The target is a bacterial GIY-YIG domain-containing protein.

Target sequence: MYWIHRIGTFFNDEPGNYILAKEVEAGSWEAVYIGHTASLQKQLVDPEKEACAKQNGATHVHVHSTPTGESRRAAEQIDLVAKWRPVCNE

Starting antibody Fv, with heavy (HC) and light (LC) chains each numbered sequentially: VH: EVQLLESGGGLVQPGGSLRLSCAASGFTFDNYGMSWVRQAPGKGLEWVSAIDSEGDKTYYADSVKGRFTISRDNSKNTLYLQMNSLRAEDTAVYYCARKGWFGLGYLDLWGRGTLVTVSS VL: QSVLTQPPSVSAAPGQKVTISCSGSSSNLGDSGFSWYQQLPGTAPKLLIYDNKYRPSGIPDRFSGSKSGTSATLGITGLQTGDEADYYCGTFDYSSLRQVFGGGTKLTVL

Modelled complex:
Amino acid sequence: MYWIHRIGTFFNDEPGNYILAKEVEAGSWEAVYIGHTASLQKQLVDPEKEACAKQNGATHVHVHSTPTGESRRAAEQIDLVAKWRPVCNE
Amino acid sequence: EVQLLESGGGLVQPGGSLRLSCAASGFTFDNYGMSWVRQAPGKGLEWVSAIDSEGDKTYYADSVKGRFTISRDNSKNTLYLQMNSLRAEDTAVYYCARKGWFGLGYLDLWGRGTLVTVSS
Amino acid sequence: QSVLTQPPSVSAAPGQKVTISCSGSSSNLGDSGFSWYQQLPGTAPKLLIYDNKYRPSGIPDRFSGSKSGTSATLGITGLQTGDEADYYCGTFDYSSLRQVFGGGTKLTVL
Repeated sequence: MYWIHRIGTFFNDEPGNYILAKEVEAGSWEAVYIGHTASLQKQLVDPEKEACAKQNGATHVHVHSTPTGESRRAAEQIDLVAKWRPVCNE
Repeated sequence: EVQLLESGGGLVQPGGSLRLSCAASGFTFDNYGMSWVRQAPGKGLEWVSAIDSEGDKTYYADSVKGRFTISRDNSKNTLYLQMNSLRAEDTAVYYCARKGWFGLGYLDLWGRGTLVTVSS
Repeated sequence: QSVLTQPPSVSAAPGQKVTISCSGSSSNLGDSGFSWYQQLPGTAPKLLIYDNKYRPSGIPDRFSGSKSGTSATLGITGLQTGDEADYYCGTFDYSSLRQVFGGGTKLTVL
């Protein structure tokens, strides 16, 4: 369900959930930051979170692009953060 | 040291072609979208083109669409601009610039520029 | 297509404050983040402000930015002679998928 892109990809204007990640082994990922947005194209995030993600070696973004409502995207983010405990969410 | 270094500028006749290169060093090139921005002598900044980090999506200013092609080779950490059907109004210093993460609206690292002169 | 309008020049004395305006021509720019660039004579531009108000590492806090609607303002306090430069605002127009720059403002420190 999640598609993997390099950070710096130009997305279409779609809402979604995203995971900034680094590859720790071939095909194995560590979540660095987890968020959601009304527009993957704009991908607006606090400068603190961008800086943290850079410092912690994120290289890729995993995206789930669905036209679901904001409350579902927020709930998905909460579930993913609880499961993966990314360094830049805390 | 983090830097961008343009090359390939020079004197060319109208209708001619030129290929610019931009060598990136000191950062993970693959993580960044890139742009070309030009500045005619004594004039302001004019955006030319942008390419995403994977090279999949490209955007062009109307003034160059159909004549210029942006590309990149991530294995060589190099951005390119192929310029065809050159005109006198394409005379400018061409800057390679790195787009910041998250959003498309800012250029956080700039090269020194390379001069392209289109003249008979 | 969107246009960013800046005054062609501004001036102030050393130690004073100056602001440089950047007025967007299109409501499409309401969602866009504004950036500011300094171009010292004979050099490449350098990013001063991104996403309306944030400074990259190494930019002193006497440079500030703000946005109101489709317009942006760069503020410079404690002016120094080394601040004499051209200043450009920029933003991305998501409706047309194009980077836009203002025409530039020449700052003179008298």

All structures and binding outcomes here come from computational prediction, not measurement.

The first variant combines HC G33I and W101Y. Gly33 lies at the edge of the target's Gly8 and Phe10, while Trp101 in CDR-H3 packs against Ile7, Glu50, Ala53 and Lys54. The calculation strongly disfavors the pair and yields no reliable complex. Isoleucine may crowd the target loop, or tyrosine may cover too little of the tryptophan's site.

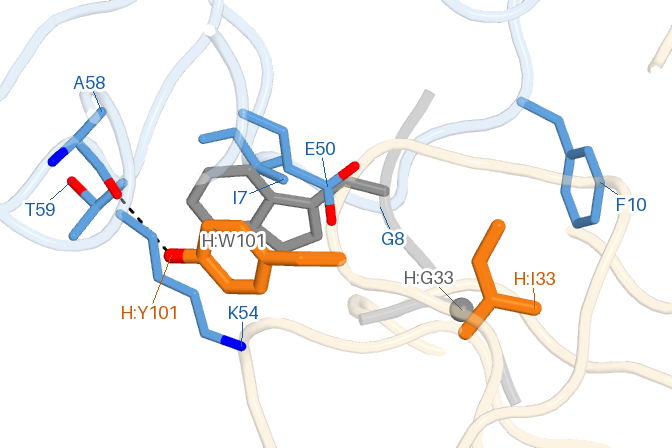
HC W101Y and G33I near target Ile7, Phe10 and Glu50, with old side chains gray, new ones orange and target residues blue. In every panel, a dashed line is a polar contact in that particular model; the text follows the consensus of the predictions, so the two can differ.

HC S53Y and G103S are tried with LC D31E. Ser53 hydrogen-bonds to the target backbone from Ile7 to Thr9, Gly103 makes a backbone hydrogen bond with target Lys42, and Asp31 forms a salt bridge with that lysine. This variant ranks far lower, with no dependable pose. A tyrosine ring probably cannot fit where serine nestles against the backbone, though the other substitutions may contribute.

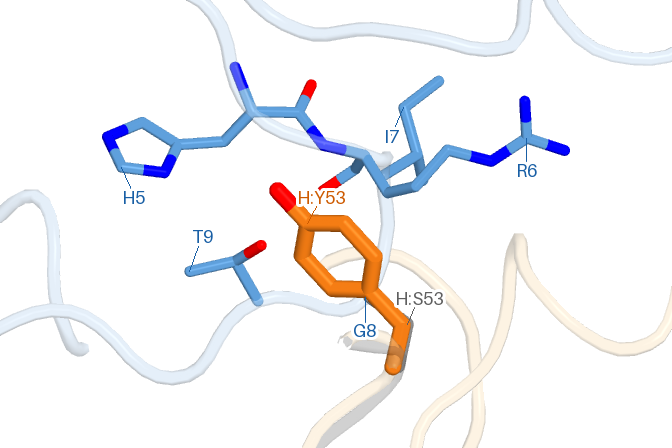
HC S53Y overlaid on the parent pose beside target Ile7, Gly8 and Thr9.

In HC N31L with F102L, the outgoing asparagine hydrogen-bonds to target Arg6, and the phenylalanine rests on Leu20, Val45 and Glu50. The variant scores about level with the parent sequence, which is kept. Leu31 lies against Arg6 and Thr59, Leu102 meets Ile7 and Leu20, and new hydrogen bonds link HC Tyr32 to target Lys54 and HC Glu54 to target Thr9. Gains and losses appear to cancel.

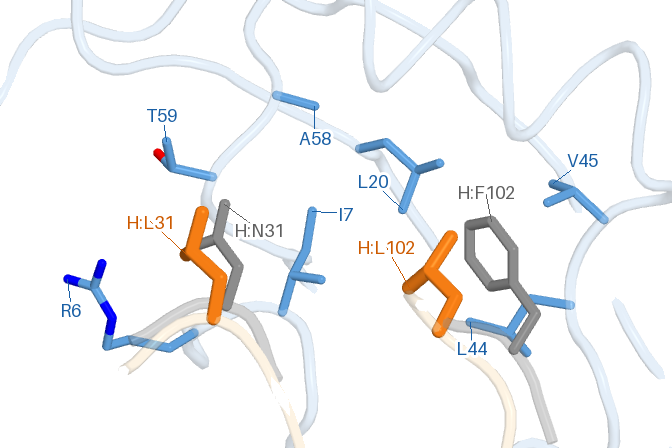
HC F102L and N31L with target Arg6, Ile7, Leu20 and Thr59.

HC D52V and Y59N both alter CDR-H2. Asp52 sits against target Thr9 and Phe10 and hydrogen-bonds to the Phe10 backbone, while Tyr59 packs on Phe10. Predicted binding is much weaker, and the model cannot place the antibody with confidence. Valine cannot make the side-chain hydrogen bond, and asparagine offers Phe10 no ring, so either could be responsible.

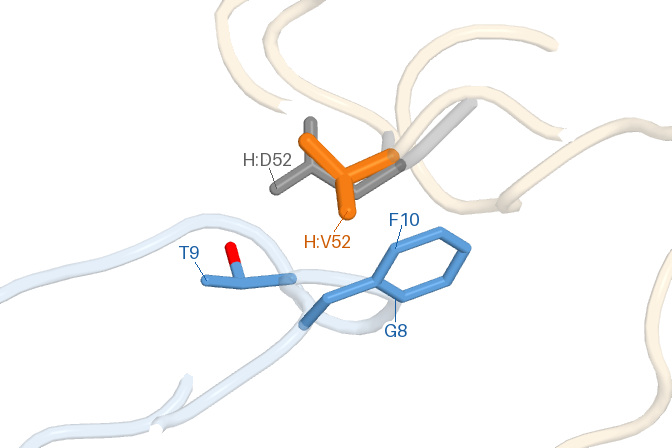
HC D52V superimposed on the parent pose at target Thr9 and Phe10.

Next, HC D52M replaces the same aspartate, while HC F102Y adds a hydroxyl to the ring that meets target Leu20 and Val45. The variant scores far below the parent sequence, without a credible pose. Methionine likely forfeits the backbone hydrogen bond, and the hydroxyl may be poorly accommodated among nonpolar side chains.

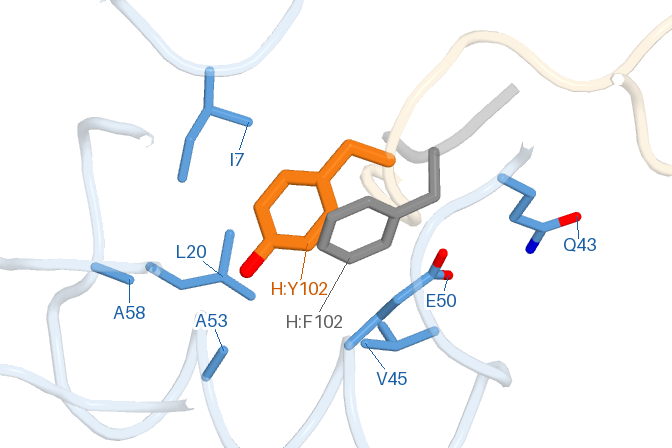
HC F102Y among target Ile7, Leu20, Val45 and Glu50.

HC L104V comes with LC G33K and D51S. Leu104 contacts target Phe10, whereas neither LC residue touches the target consistently. This variant is predicted to bind better and becomes the parent sequence. Val104 makes no stable contact, Lys33 and Ser51 graze target Gln43, and HC Lys57 gains a hydrogen bond to the Phe10 backbone. The LC becomes more positive, which might suit the target's nearby acidic residues, but the contacts single out no cause.

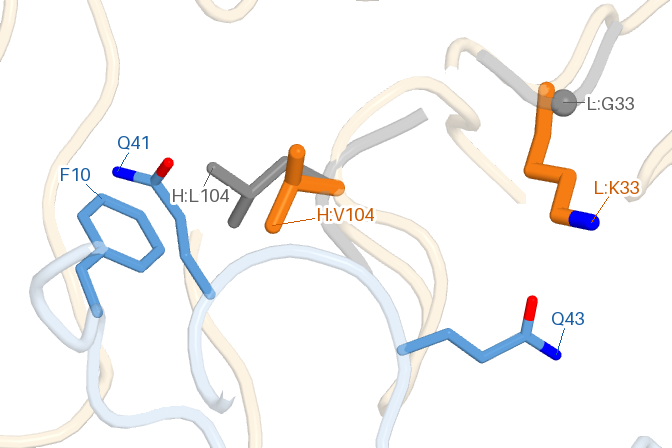
HC L104V and LC G33K near target Phe10, Gln41 and Gln43.

HC Y32I and LC Y54W replace a tyrosine that brushes target Ile7 and Lys54 and another that lies on Pro47. The result ranks far lower, and its binding geometry is uncertain. Isoleucine gives up an aromatic ring and hydroxyl, while tryptophan may be the wrong shape for the surface around Pro47.

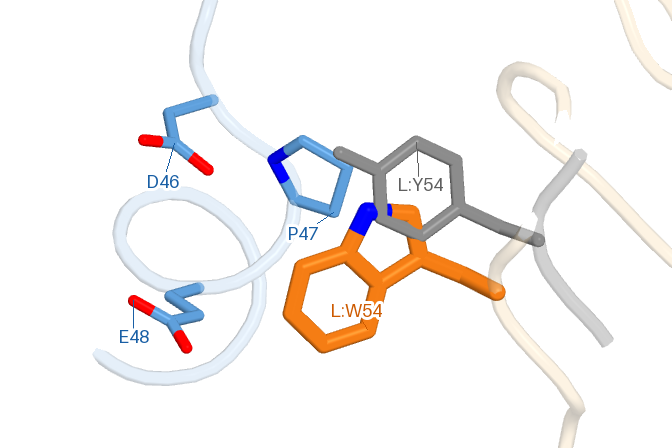
LC Y54W beside target Asp46, Pro47 and Glu48.

HC D30N is paired with LC Y94T. In the current parent sequence, Asp30 forms a salt bridge with target Arg6, and Tyr94 covers Gln41 and Lys42. The calculation heavily disfavors this variant and finds no convincing pose. Asparagine lacks the charge that attracts arginine, and threonine is probably too short to replace the ring.

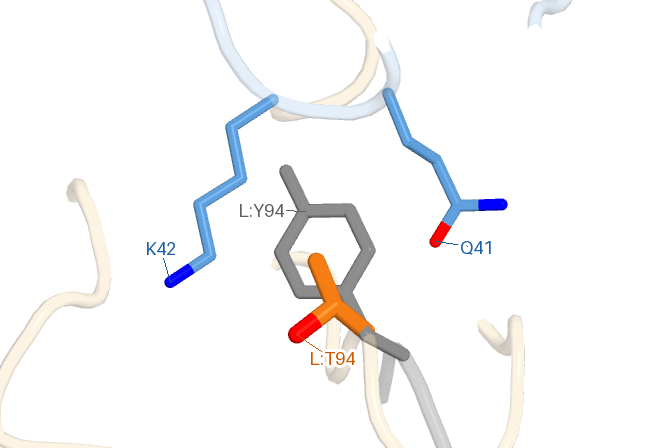
LC Y94T next to target Gln41 and Lys42.

HC D52Y with LC Y54R changes the residues that hold the target's Phe10 backbone and Pro47, respectively. The pair is predicted to bind far worse, with no trustworthy complex. Tyrosine may be too bulky for the aspartate's niche, and flexible arginine is likely a poorer partner for proline than a flat ring.

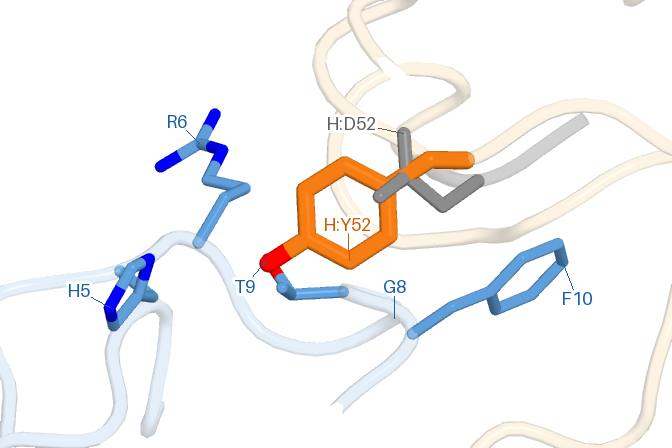
HC D52Y laid onto the parent pose near target Gly8, Thr9 and Phe10.

Another variant carries HC G33N, Y59V and W101Q. Gly33 and Tyr59 border target Phe10, and Trp101 spans Ile7 and the helix bearing Glu50 and Lys54. It scores far below the parent sequence and has no well-defined pose. Losing both aromatic surfaces could explain this, as could adding a side chain at position 33.

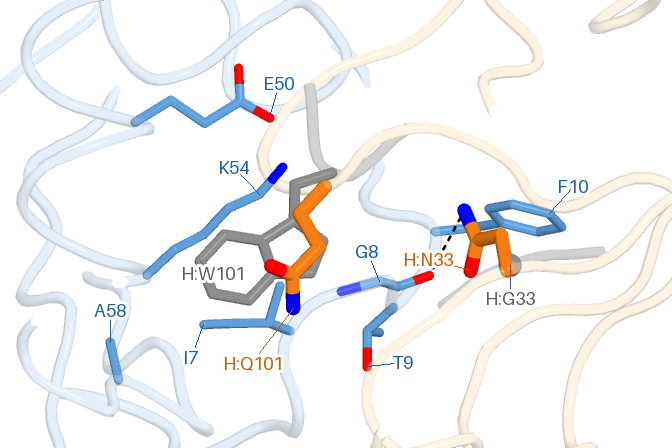
HC W101Q and G33N with target Ile7, Phe10, Glu50 and Lys54.

HC N31M is combined with F102L. Asn31 now only skims the target around Arg6 and Thr59, while Phe102 contacts Leu20, Leu44, Val45 and Glu50. This variant is predicted to bind much more tightly and takes over as the parent sequence. Met31 packs against Arg6 and Thr59, and Leu102 against Ile7, Leu20 and Glu50. HC Tyr32 gains a hydrogen bond to target Lys54, while HC Lys57 loses its bond to the Phe10 backbone. Flexible methionine may follow the arginine's aliphatic stem better than leucine does. However, the earlier N31L/F102L variant had a different parent sequence, so methionine's contribution is not isolated.

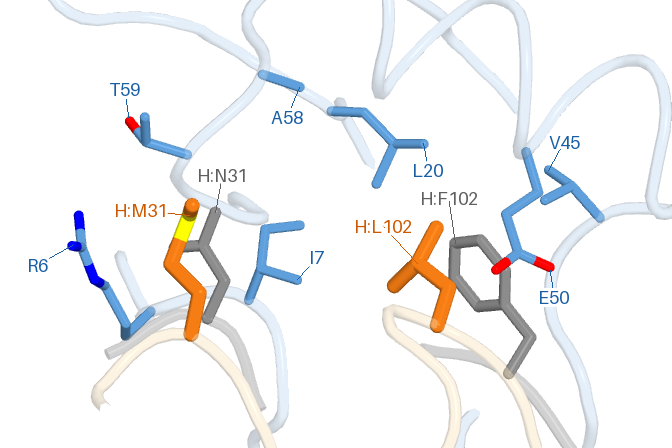
HC F102L and N31M against target Arg6, Ile7, Leu20 and Thr59.

HC L107F and LC R98A alter CDR3 residues with no persistent target contact. The calculation favors the pair, and both are carried forward. Neither new residue engages the target steadily, so contacts do not explain the gain. An indirect effect on loop support or chain pairing is possible.

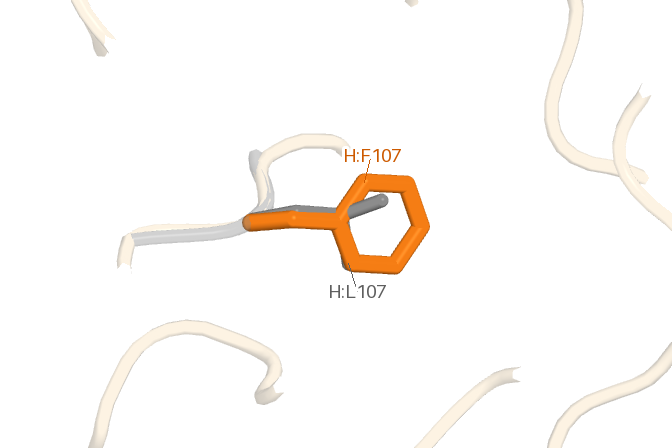
HC L107F, with no target residue close enough to be drawn.

HC D30S and LC Y54R replace the salt-bridge partner of target Arg6 and the ring now covering Pro47 and Glu48. The variant ranks far lower. Ser30 still touches Arg6 and hydrogen-bonds to it, but Arg54 contacts only Pro47. HC Met31 loses its packing on Arg6, and LC Ser51 loses contacts with target Gln43 and Pro47. Both patches seem to loosen, and the new arginine finds no salt bridge with Glu48.

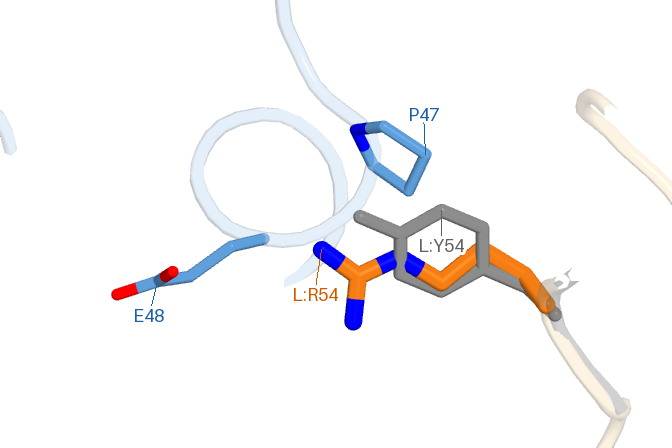
LC Y54R beside target Pro47 and Glu48.

HC S53H with LC Y54F changes the serine bonded to the target's Ile7–Thr9 backbone and removes the hydroxyl from the ring over Pro47. Predicted binding is far worse, and no pose emerges with confidence. Histidine, like tyrosine, is probably too large at HC position 53, although the lost hydroxyl may also matter.

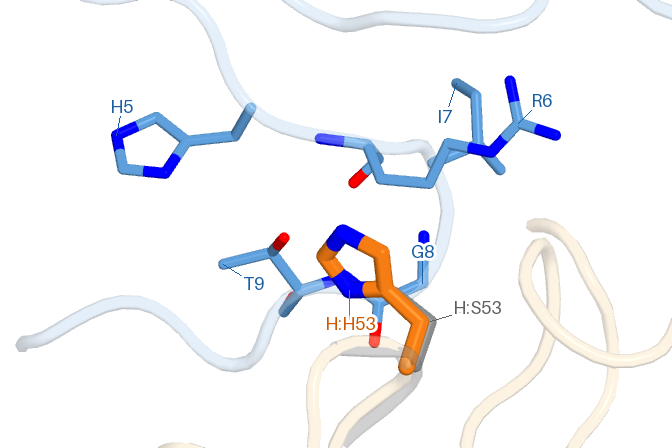
HC S53H overlaid on the parent pose along target Ile7, Gly8 and Thr9.

LC K33Y replaces a lysine in glancing contact with target Gln43, and LC A98R restores the original arginine at a position without steady contact. The variant scores below the parent sequence. Tyr33 and HC Val104 now pack on Gln43, and LC Leu97 reaches target Gln41, which LC Tyr94 releases. The added contacts bring no net benefit. The result fits a preference for alanine at LC position 98, but K33Y could equally be the cause.

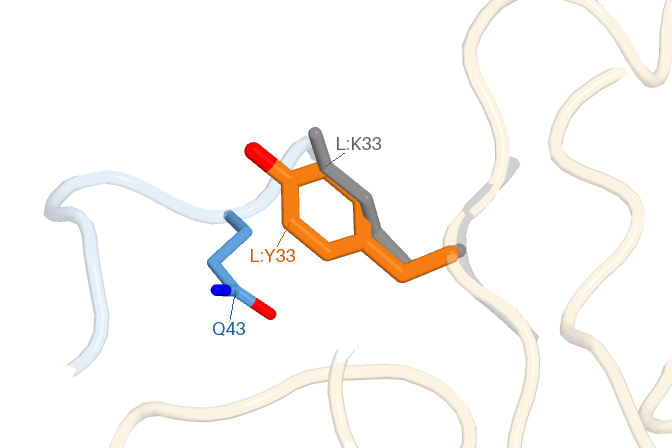
LC K33Y next to target Gln43.

HC D52N and V104Y replace the aspartate bonded to the target's Phe10 backbone and a valine lightly touching Gln41 through Gln43. This variant is strongly disfavored by the calculation, with no reliable placement. Asparagine keeps the aspartate's size but not its charge, and tyrosine may overfill the space between Phe10 and Gln43.

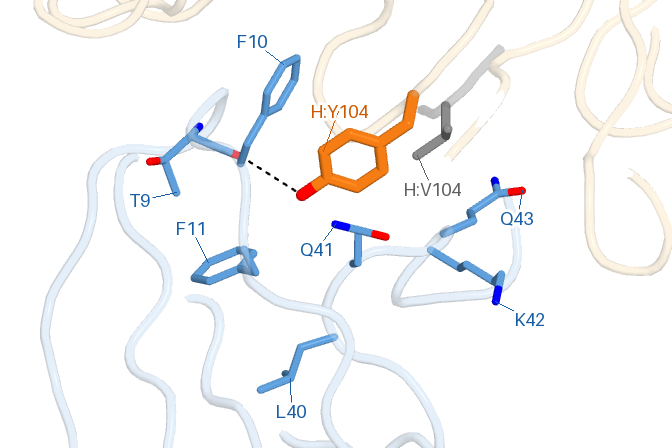
HC V104Y among target Phe10, Gln41, Lys42 and Gln43.

The best design carries HC N31M, F102L, L104V and L107F with LC G33K, D51S and R98A. It ranks far above the start and has a confidently predicted interface.

Final sequence: VH: EVQLLESGGGLVQPGGSLRLSCAASGFTFDMYGMSWVRQAPGKGLEWVSAIDSEGDKTYYADSVKGRFTISRDNSKNTLYLQMNSLRAEDTAVYYCARKGWLGVGYFDLWGRGTLVTVSS VL: QSVLTQPPSVSAAPGQKVTISCSGSSSNLGDSKFSWYQQLPGTAPKLLIYSNKYRPSGIPDRFSGSKSGTSATLGITGLQTGDEADYYCGTFDYSSLAQVFGGGTKLTVL

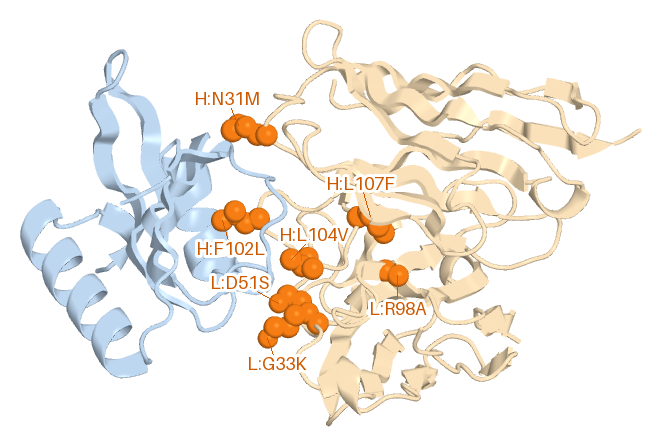
The final complex, with the target pale blue, the binder pale orange and side chains that differ from the start as orange spheres.

The predictions favor a binder that grips the target's Ile7–Phe10 loop with small polar side chains, HC Asp52 and Ser53, and surrounds Phe10 with HC Ala50, Lys57, Tyr59 and Lys99. Target Arg6 suits an acid at HC position 30 beside a flexible nonpolar residue such as Met31. The surface formed by Ile7, Leu20 and the Glu50–Lys54 helix takes a broad aromatic at HC 101 and leucine at HC 102, with HC Tyr32 hydrogen-bonding to Lys54. On the LC, the favored arrangement has Asp31 and Tyr94 at target Lys42, Ser51 at Gln43 and Tyr54 over Pro47.

The calculation argues against bulk at HC positions 33, 53 and 104, against replacing HC Asp30 or Asp52, and against giving up HC Trp101 or the interface tyrosines. Because every variant combines substitutions, these preferences remain inferences for any single position.